# Substitutions in an antibody Fv against a Sulfobacillus monooxygenase

The target is an antibiotic biosynthesis monooxygenase from Sulfobacillus. The site is a mostly helical surface and an adjoining strand, with hydrophobic patches set among charged side chains.

Target: MVVLTAHYVTRPEDTDAILTDLATMTELVRMHEPGCAEYRVLRRVDQPHELLLYEAYQDQAALEAHSATAYFQEIVLGRIVPRLISRERTLWTVAGDPV

Starting Fv: VH: QVQLPESGPRLVKPSETLSLTCSVSGESISSSGKFWTWIRQHPGKGLEWIGNIFSIGITRYSPSLKTRLTISIDTSKNQFYLRLNSATAADTAVYYCARVRYGDEGNSLVVHYRVVWGQGTTVTVSS VL: DIVMTQSPLSLPVTPGEPASISCRSSQSLQASEVNSYLDWYLQKPGQSPQLLIYLNSNRASGVPDRFSGSGSGTYFTLKISRVEAEDVGVYYCMQREQEPYTFGQGTKVEIK

Predicted complex (target, then binder):
């Protein structure tokens, strides 16, 4: 299990448009990526323009397949990332699993 | 190197269907991380985006062409296609296919954007 | 549709001199403080268009650093710090903020 967190800081005026694009991403991942166990978009309670994507993949190959999809390329890289104030991605493993 | 030669009839009669093929060489059209595009260049005018297709069959069309337009893909032939019904003189143009891909640099907000164009093919719609 | 208007439409240049092309959009192309959905293409004589600048200010791979893009909102500029003979052709701006993606009319750059 490979877990990715992506912390997005948005301008307040962009947050709703970005959430709409991320809802589209969530549906496409659900439909096309059996290797993705979880794909959740979280909104920070006290800073609603900050988003956290929690993504769980069965293995590294499933994560790489996600990043290589044409819809990830168009929606995330083409539409979302250029609008962000900051983007910070962190990889995790389940504690206790071999590295 | 990826190459994208366009082919099809040079002359199309009004009301007939304009049909073009983009043949992809140097990479698989079904490989992920890319989408495939048609653009045209009108005589004495500029460039016009026609539409995109992804290898999984998802399409995006210019609204002005949508009702006449079909873009399709055949992964077994490594080709994608443009079909424009009910051709008029306004459809006279040089037609280009292109491959678009984005590069991801991790935490960077600079998303590398790469476009490879075909050589173009001229289509004239005339009686 | 977002209308893209280039100026000038014809630009005679002298090699070694700077050149500047402007592009105006009918709606904002702003993505962030630093990014705008505005690309620049060059179509050299007899060739297909090639990408020069993406997201307003980023040079495409292999593009010389004498090319630079700037601007924000609805007004953008492509600059060539010192024109070379190989820079002749038609320059297009393109927006990809919303579909349909639209191009300017083109600016023909030619040697005086």
């Amino acid at each position: 299990m490979v877990v990715l967190t992506a912390h997005y800081v948005t301008r307040p005026e962009d947050t709703d448009a970005i959430l709409t694009d991320l809802a589209t991403m969530t549906e496409l991942v659900r439909m096309h990526e059996p290797g993705c166990a979880e794909y959740r978009v979280l909104r920070r309670v006290d800073q609603p323009h900050e988003l956290l994507l929690y993504e769980a993949y069965q293995d590294q190959a499933a994560l790489e397949a996600h990043s290589a999809t044409a819809y990830f390329q168009e929606i995330v890289l083409g539409r979302i990332v250029p609008r962000l104030i900051s983007r910070e991605r962190t990889l995790w493993t389940v504690a206790g699993d071999p590295v | 190197q990826v190459q994208l030669p366009e082919s099809g009839p040079r002359l199309v009669k009004p009301s007939e269907t304009l049909s073009l093929t983009c043949s992809v060489s140097g990479e698989s059209i079904s490989s992920s991380g890319k989408f495939w595009t048609w653009i045209r260049q009108h005589p004495g005018k500029g460039l016009e985006w026609i539409g995109n297709i992804f290898s999984i069959g998802i399409t995006r069309y210019s609204p002005s062409l949508k009702t006449r337009l079909t873009i399709s893909i055949d992964t077994s032939k490594n080709q994608f296609y443009l079909r424009l019904n009910s051709a008029t003189a306004a459809d006279t143009a040089v037609y280009y296919c292109a491959r678009v891909r984005y590069g991801d640099e991790g935490n960077s907000l600079v998303v590398h954007y790469r476009v490879v164009w075909g050589q173009g093919t001229t289509v004239t719609v005339s009686s | 549709d977002i209308v893209m208007t280039q100026s000038p439409l014809s630009l005679p240049v002298t090699p070694g001199e700077p050149a500047s092309i402007s592009c105006r959009s009918s709606q904002s192309l702003q993505a962030s403080e630093v990014n705008s959905y505005l690309d620049w293409y060059l179509q050299k004589p007899g060739q297909s268009p090639q990408l020069l600048i993406y997201l307003n200010s980023n040079r495409a791979s292999g593009v010389p650093d004498r090319f630079s893009g700037s601007g924000s909102g609805t007004y953008f500029t492509l600059k060539i710090s010192r024109v070379e003979a190989e820079d002749v052709g038609v320059y297009y701006c393109m927006q990809r903020e919303q579909e349909p993606y639209t191009f300017g009319q083109g600016t023909k750059v030619e040697i005086k």

Binder residues carry a VH or VL label, and unlabelled residues belong to the target. Numbering is sequential along each chain, not an antibody scheme. All structures and binding outcomes here are computer predictions, not measurements.

## The helical surface and its edges

Step 1 is VH S32N + VH F54R + VL Y37K. The serine rests on A68 and the phenylalanine on A70 and E74, while the tyrosine covers P82 and R83 and hydrogen-bonds to the R79 backbone. Predicted affinity decreases sharply, and the Fv cannot be placed reliably. Lysine beside target arginines may contribute, but the three effects are inseparable.

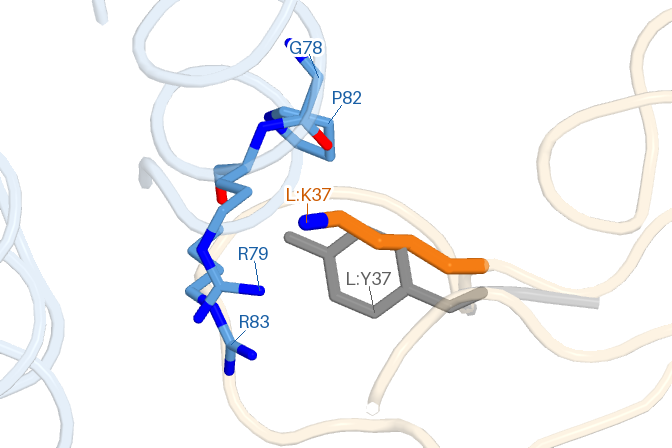
VL Y37K near R79, P82 and R83, with the old side chain gray, the new one orange and target residues blue. In every panel, a dashed line is a polar contact in that particular model; the text counts only contacts that most of the models share.

Step 2 tries VH G33E + VH I56Q + VH N107Q. The glycine shares a backbone hydrogen bond with A68, the isoleucine lies against H32 and Y71, and the asparagine touches E88 and bonds to the R89 backbone. The modelled interface deteriorates, leaving the binding geometry uncertain. Crowding near A68 or lost hydrophobic contact could be responsible.

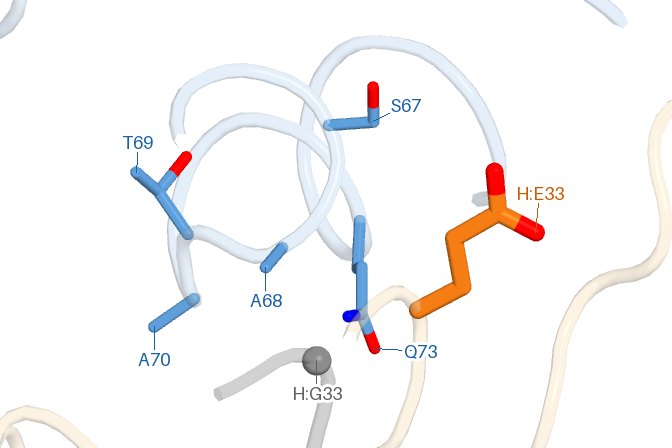
VH G33E beside A68, T69 and A70.

In step 3, VH Y102D replaces a ring lying along Q73, L77 and G78, at a position whose backbone bonds to Q73. Predicted affinity decreases greatly. No dependable arrangement emerges; a short, charged side chain probably covers L77 poorly.

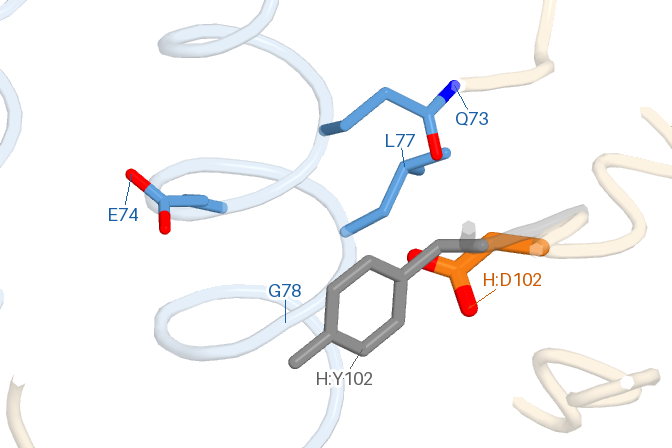
VH Y102D with Q73, L77 and G78.

Step 4 combines VH R60G + VH R101P + VL E97L. The arginines only graze E74 and Q73, respectively, whereas the glutamate forms a salt bridge with R83. The modelled interface deteriorates badly, with no trustworthy placement. Leucine cannot keep that charge pair, and glycine or proline might also disturb the loops.

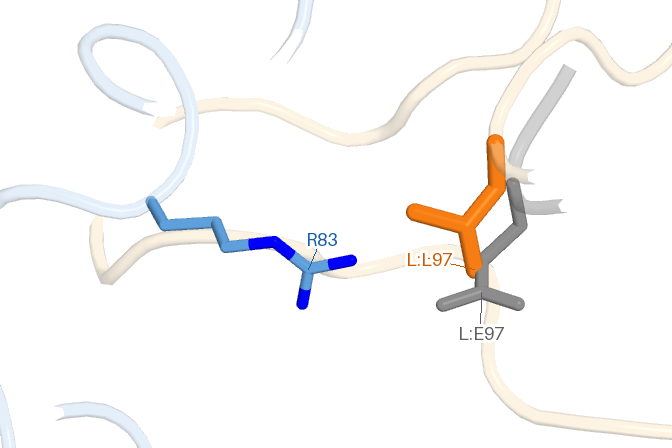
VL E97L next to R83.

Step 5, VL R96K, changes an arginine that just brushes G78. Predicted affinity holds about level, so the substitution is not kept. The lysine skims R79, while VH F54 gains contact with Y71 and the VL E97 backbone bonds to R79. Keeping the charge at a lightly engaged position plausibly changes little.

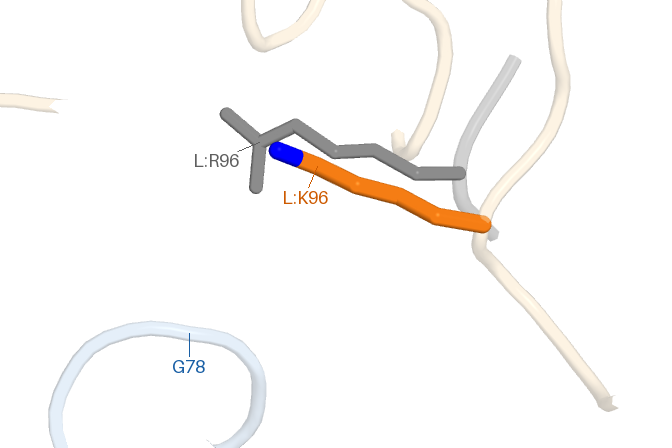
VL R96K near G78.

Step 6 is VH G33R + VH G106Y + VL A31F. The glycines bond through their backbones to A68 and R87, respectively, and the alanine sits against P82 and R83. A large decrease in predicted affinity follows. The complex is too uncertain to interpret, though bulky groups may not fit at such close approaches.

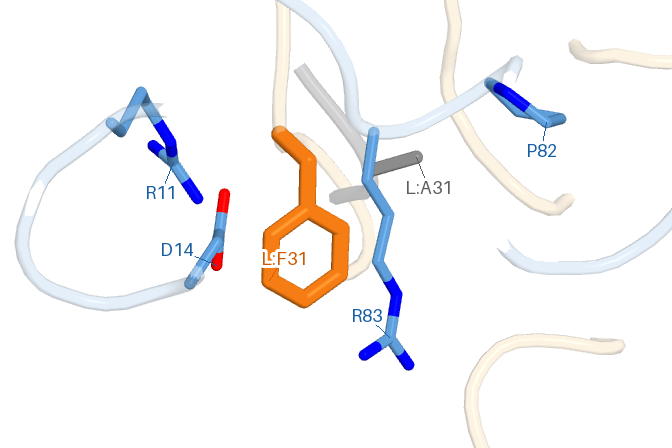
VL A31F among R11, D14, P82 and R83.

Step 7, VH Y102I, again replaces the ring on Q73, L77 and G78. The modelled interface improves, and this becomes the running best. Isoleucine keeps the backbone bond and the contacts with Q73 and L77. Elsewhere, VH Y113 bonds to the G78 backbone, VH F54 reaches Y71 and VH N107 leans on R89. A compact hydrophobe may cover L77 while letting its neighbours settle closer.

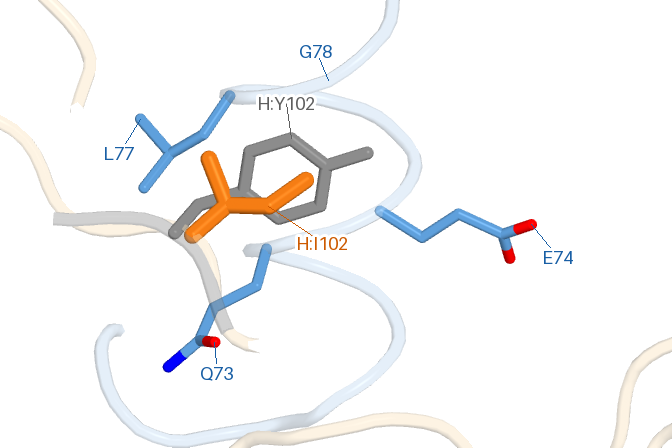
VH Y102I with Q73, L77 and G78.

## CDR-L1 and CDR-H3, from helix to strand

Step 8 makes VL Y37N. In the running best, this tyrosine lies across R79, P82 and R83, hydrogen-bonding to R83 and the R79 backbone. Predicted affinity decreases steeply. Asparagine scarcely reaches P82 and R83, and both the VH Y113 bond and VH N107's packing against R89 disappear. It seems too short to replace the ring.

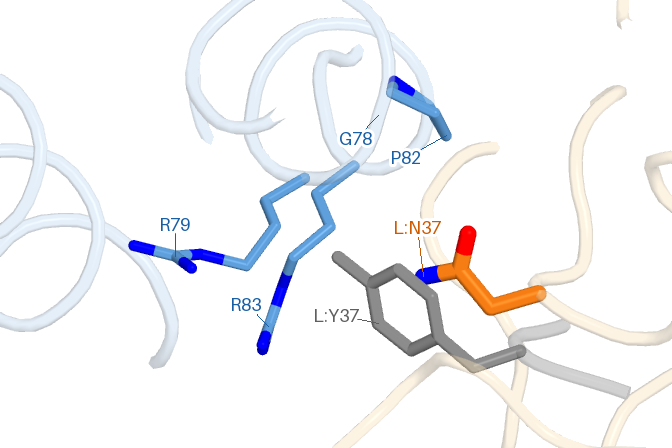
VL Y37N beside R79, P82 and R83.

Step 9 swaps that same tyrosine for a smaller ring with VL Y37H. Again the modelled interface deteriorates severely, this time without a credible binding geometry. Aromatic character alone appears insufficient, suggesting that tyrosine's reach and hydroxyl matter.

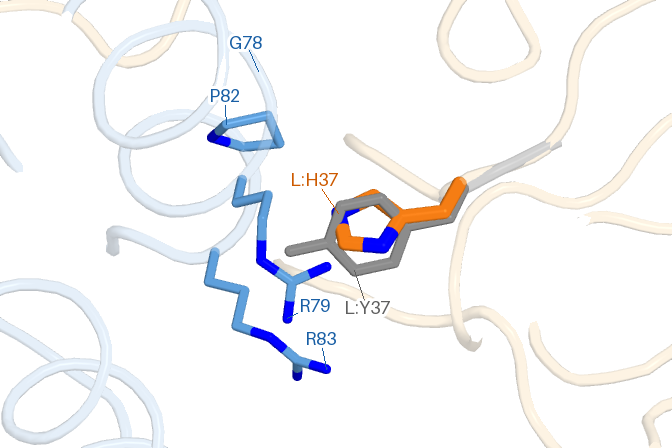
VL Y37H beside R79, P82 and R83.

In step 10, VH L109P replaces a leucine touching V81, L84, S86 and R87. Predicted affinity is essentially unchanged, and leucine stays. Proline contacts only L84, while VH I102 loses packing with Q73 and VL Y37 with P82. The contacts do not explain this tolerance.

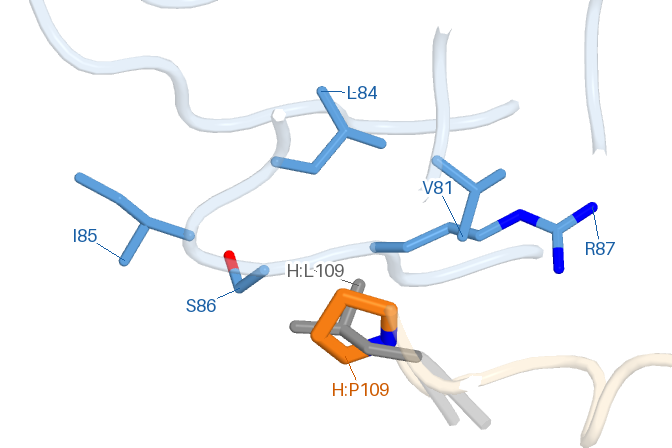
VH L109P with V81, L84, S86 and R87.

Step 11 tries VH S108G + VH Y113N + VL E97M. The serine grazes R87, the tyrosine bonds to the G78 backbone, and the glutamate pairs with R83. The modelled interface deteriorates greatly, and placement becomes unreliable. As in step 4, the missing salt bridge is a suspect, but neither step isolates it.

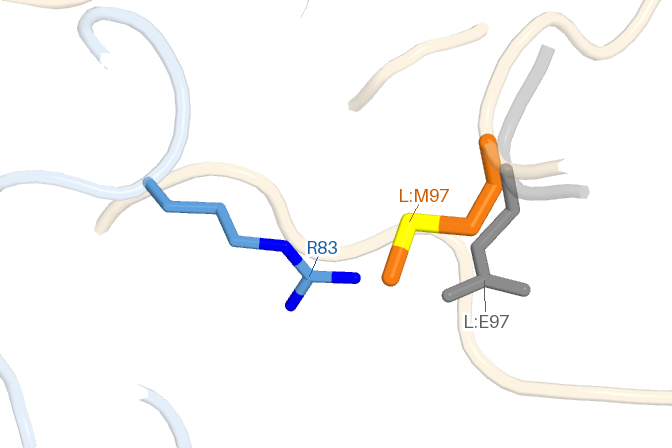
VL E97M next to R83.

Step 12 combines VH G33T + VH L109F + VL N35I. The glycine backbone bonds to A68 and Q73, the leucine spans V81 and the strand, and the asparagine bonds to the P82 backbone. There is a large decrease in predicted affinity, with no reliable complex. Isoleucine cannot make that side-chain hydrogen bond, and either VH substitution could add crowding.

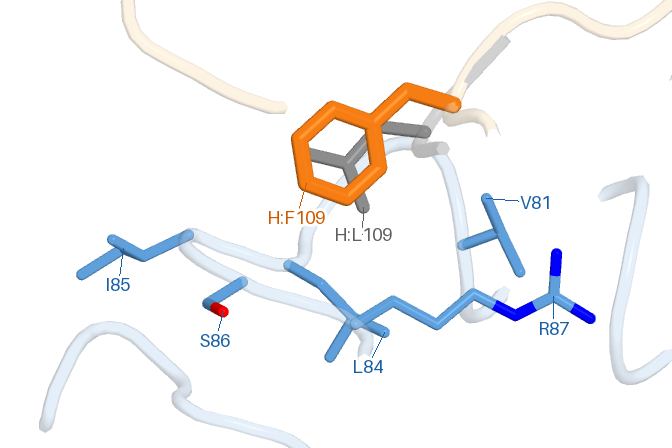
VH L109F with V81, L84, S86 and R87.

Step 13, VH L109Y, changes only the leucine on V81, L84, S86 and R87. Predicted affinity decreases. Tyrosine retains just S86, and the VH Y113 bond is lost, although VH S108 and VL R96 gain bonds to R87 and G78, respectively. The large ring probably fits this patch less well than leucine or proline.

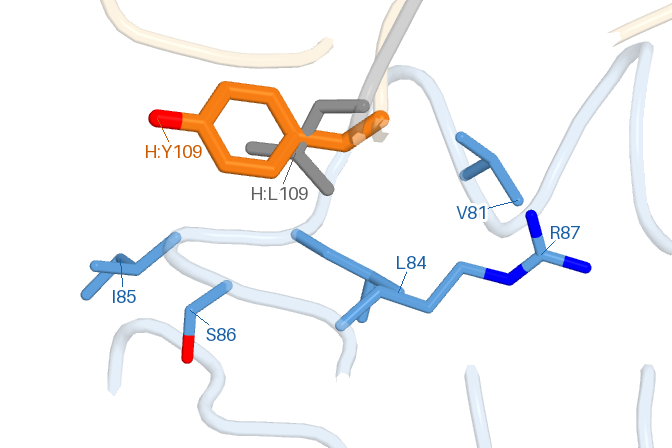
VH L109Y with V81, L84, S86 and R87.

## The helical stretch from A70 to P82

Step 14 is VH I102K, at the isoleucine resting on Q73 and L77. The modelled interface deteriorates sharply, giving no dependable arrangement. Together with step 3, this suggests that neither charge suits the position.

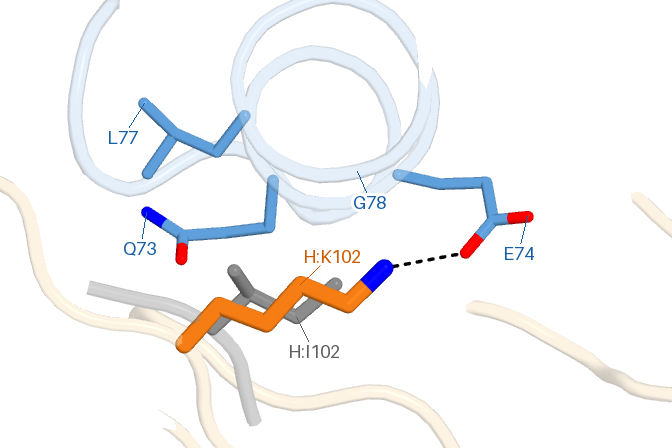
VH I102K near Q73, E74 and L77.

In step 15, VL L55M replaces the CDR-L2 leucine against P82. Predicted affinity decreases. Methionine still touches P82, but VH N107 and VH L109 lose packing with R89 and R87, respectively, and the VH Y113 bond goes. A small shift of the Fv may be involved; the local contact offers no explanation.

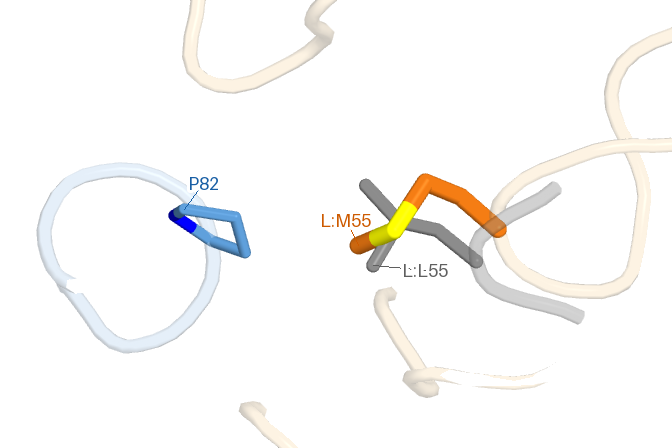
VL L55M beside P82.

Step 16 brings VH F35H + VH F54M + VH N107D. The first phenylalanine touches E74, the second covers A70, Y71 and E74, and the asparagine lies against R89 and bonds to its backbone. The modelled interface improves, and all three join the running best. Histidine reaches both A70 and E74, methionine keeps A70 and Y71, and aspartate preserves the R89 contacts. The VH S108 backbone gains a bond to R87, while VH Y113 loses its bond. A more polar ring near E74 and an acid near R89 both make chemical sense, though their shares are unknown.

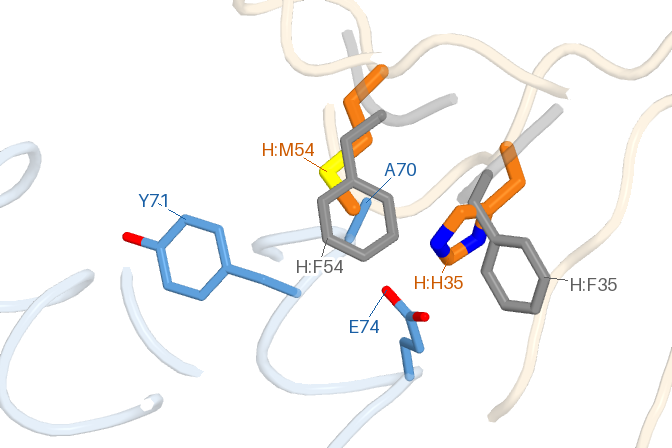
VH F54M and VH F35H with A70, Y71 and E74.

Step 17 is VH I102Y + VL E99W + VL Y101R. The isoleucine contacts Q73 and L77, the glutamate sits near the similarly charged E74, and the VL tyrosine only brushes E74. Predicted affinity increases, making this the running best. VL W99 now lies against E74, VL R101 forms a salt bridge with it, and the restored VH Y102 touches Q73, E74 and G78. VH E105 takes over the R87 salt bridge from VH D104 and meets F72 and R89. Replacing repulsion with attraction at E74 is a plausible cause, but no substitution is tested alone in this background.

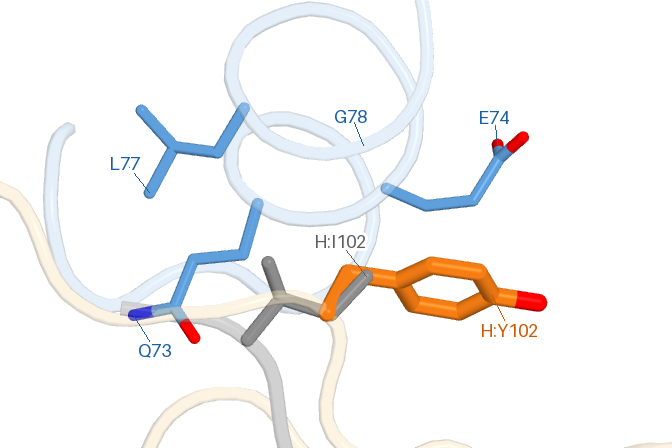
VH I102Y with Q73, E74, L77 and G78.

Step 18, VL L55Y, revisits the leucine on P82. Predicted affinity barely moves, so leucine remains. Tyrosine keeps P82 and adds a bond to the G78 backbone, while VH D104 regains L77 and R87 and VH E105 loses its new contacts. These gains and losses may cancel.

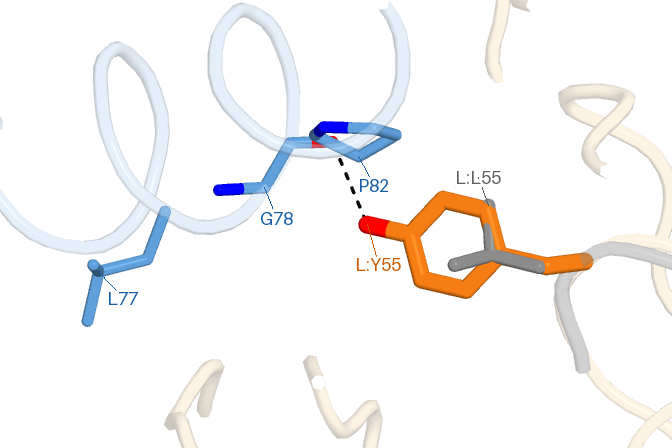
VL L55Y near L77, G78 and P82.

## The whole interface

The overall best is the design from step 17, with predicted affinity far above the start. It carries VH F35H + VH F54M + VH N107D + VL E99W + VL Y101R, with VH position 102 back at tyrosine.

Final Fv: VH: QVQLPESGPRLVKPSETLSLTCSVSGESISSSGKHWTWIRQHPGKGLEWIGNIMSIGITRYSPSLKTRLTISIDTSKNQFYLRLNSATAADTAVYYCARVRYGDEGDSLVVHYRVVWGQGTTVTVSS VL: DIVMTQSPLSLPVTPGEPASISCRSSQSLQASEVNSYLDWYLQKPGQSPQLLIYLNSNRASGVPDRFSGSGSGTYFTLKISRVEAEDVGVYYCMQREQWPRTFGQGTKVEIK

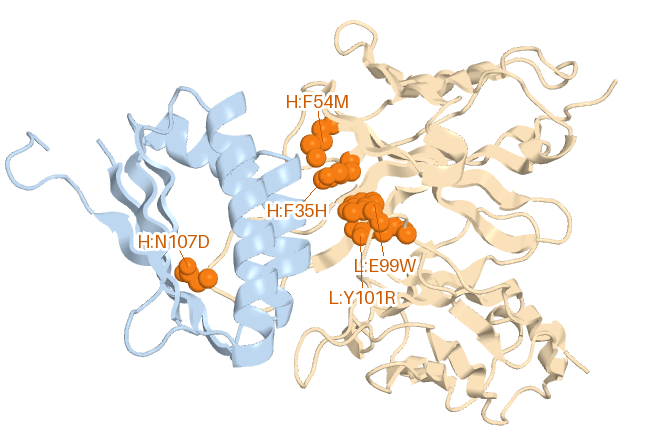
The final complex, with the target pale blue, the binder pale orange and side chains that differ from the start as orange spheres.

The predictions favor complementary charges: VL R101 opposite E74, VL E97 opposite R79 and R83, and VH E105 and VH D107 along the strand bearing R87 and R89. That advice rests on modelled contacts and combined substitutions, as does the case for VH H35 and VL W99 at E74 and for hydrophobic VH M54 and VH I56 over Y71.

Single substitutions give firmer guidance. They favor tyrosine at VL 37, an uncharged isoleucine or tyrosine at VH 102, leucine or proline over tyrosine at VH 109, and leucine or tyrosine over methionine at VL 55. For predicted affinity, avoid shortening VL Y37 or putting a charge at VH 102. More tentatively, avoid removing the acid at VL E97 or enlarging VH G33 and VH G106, whose backbones bond directly to the target.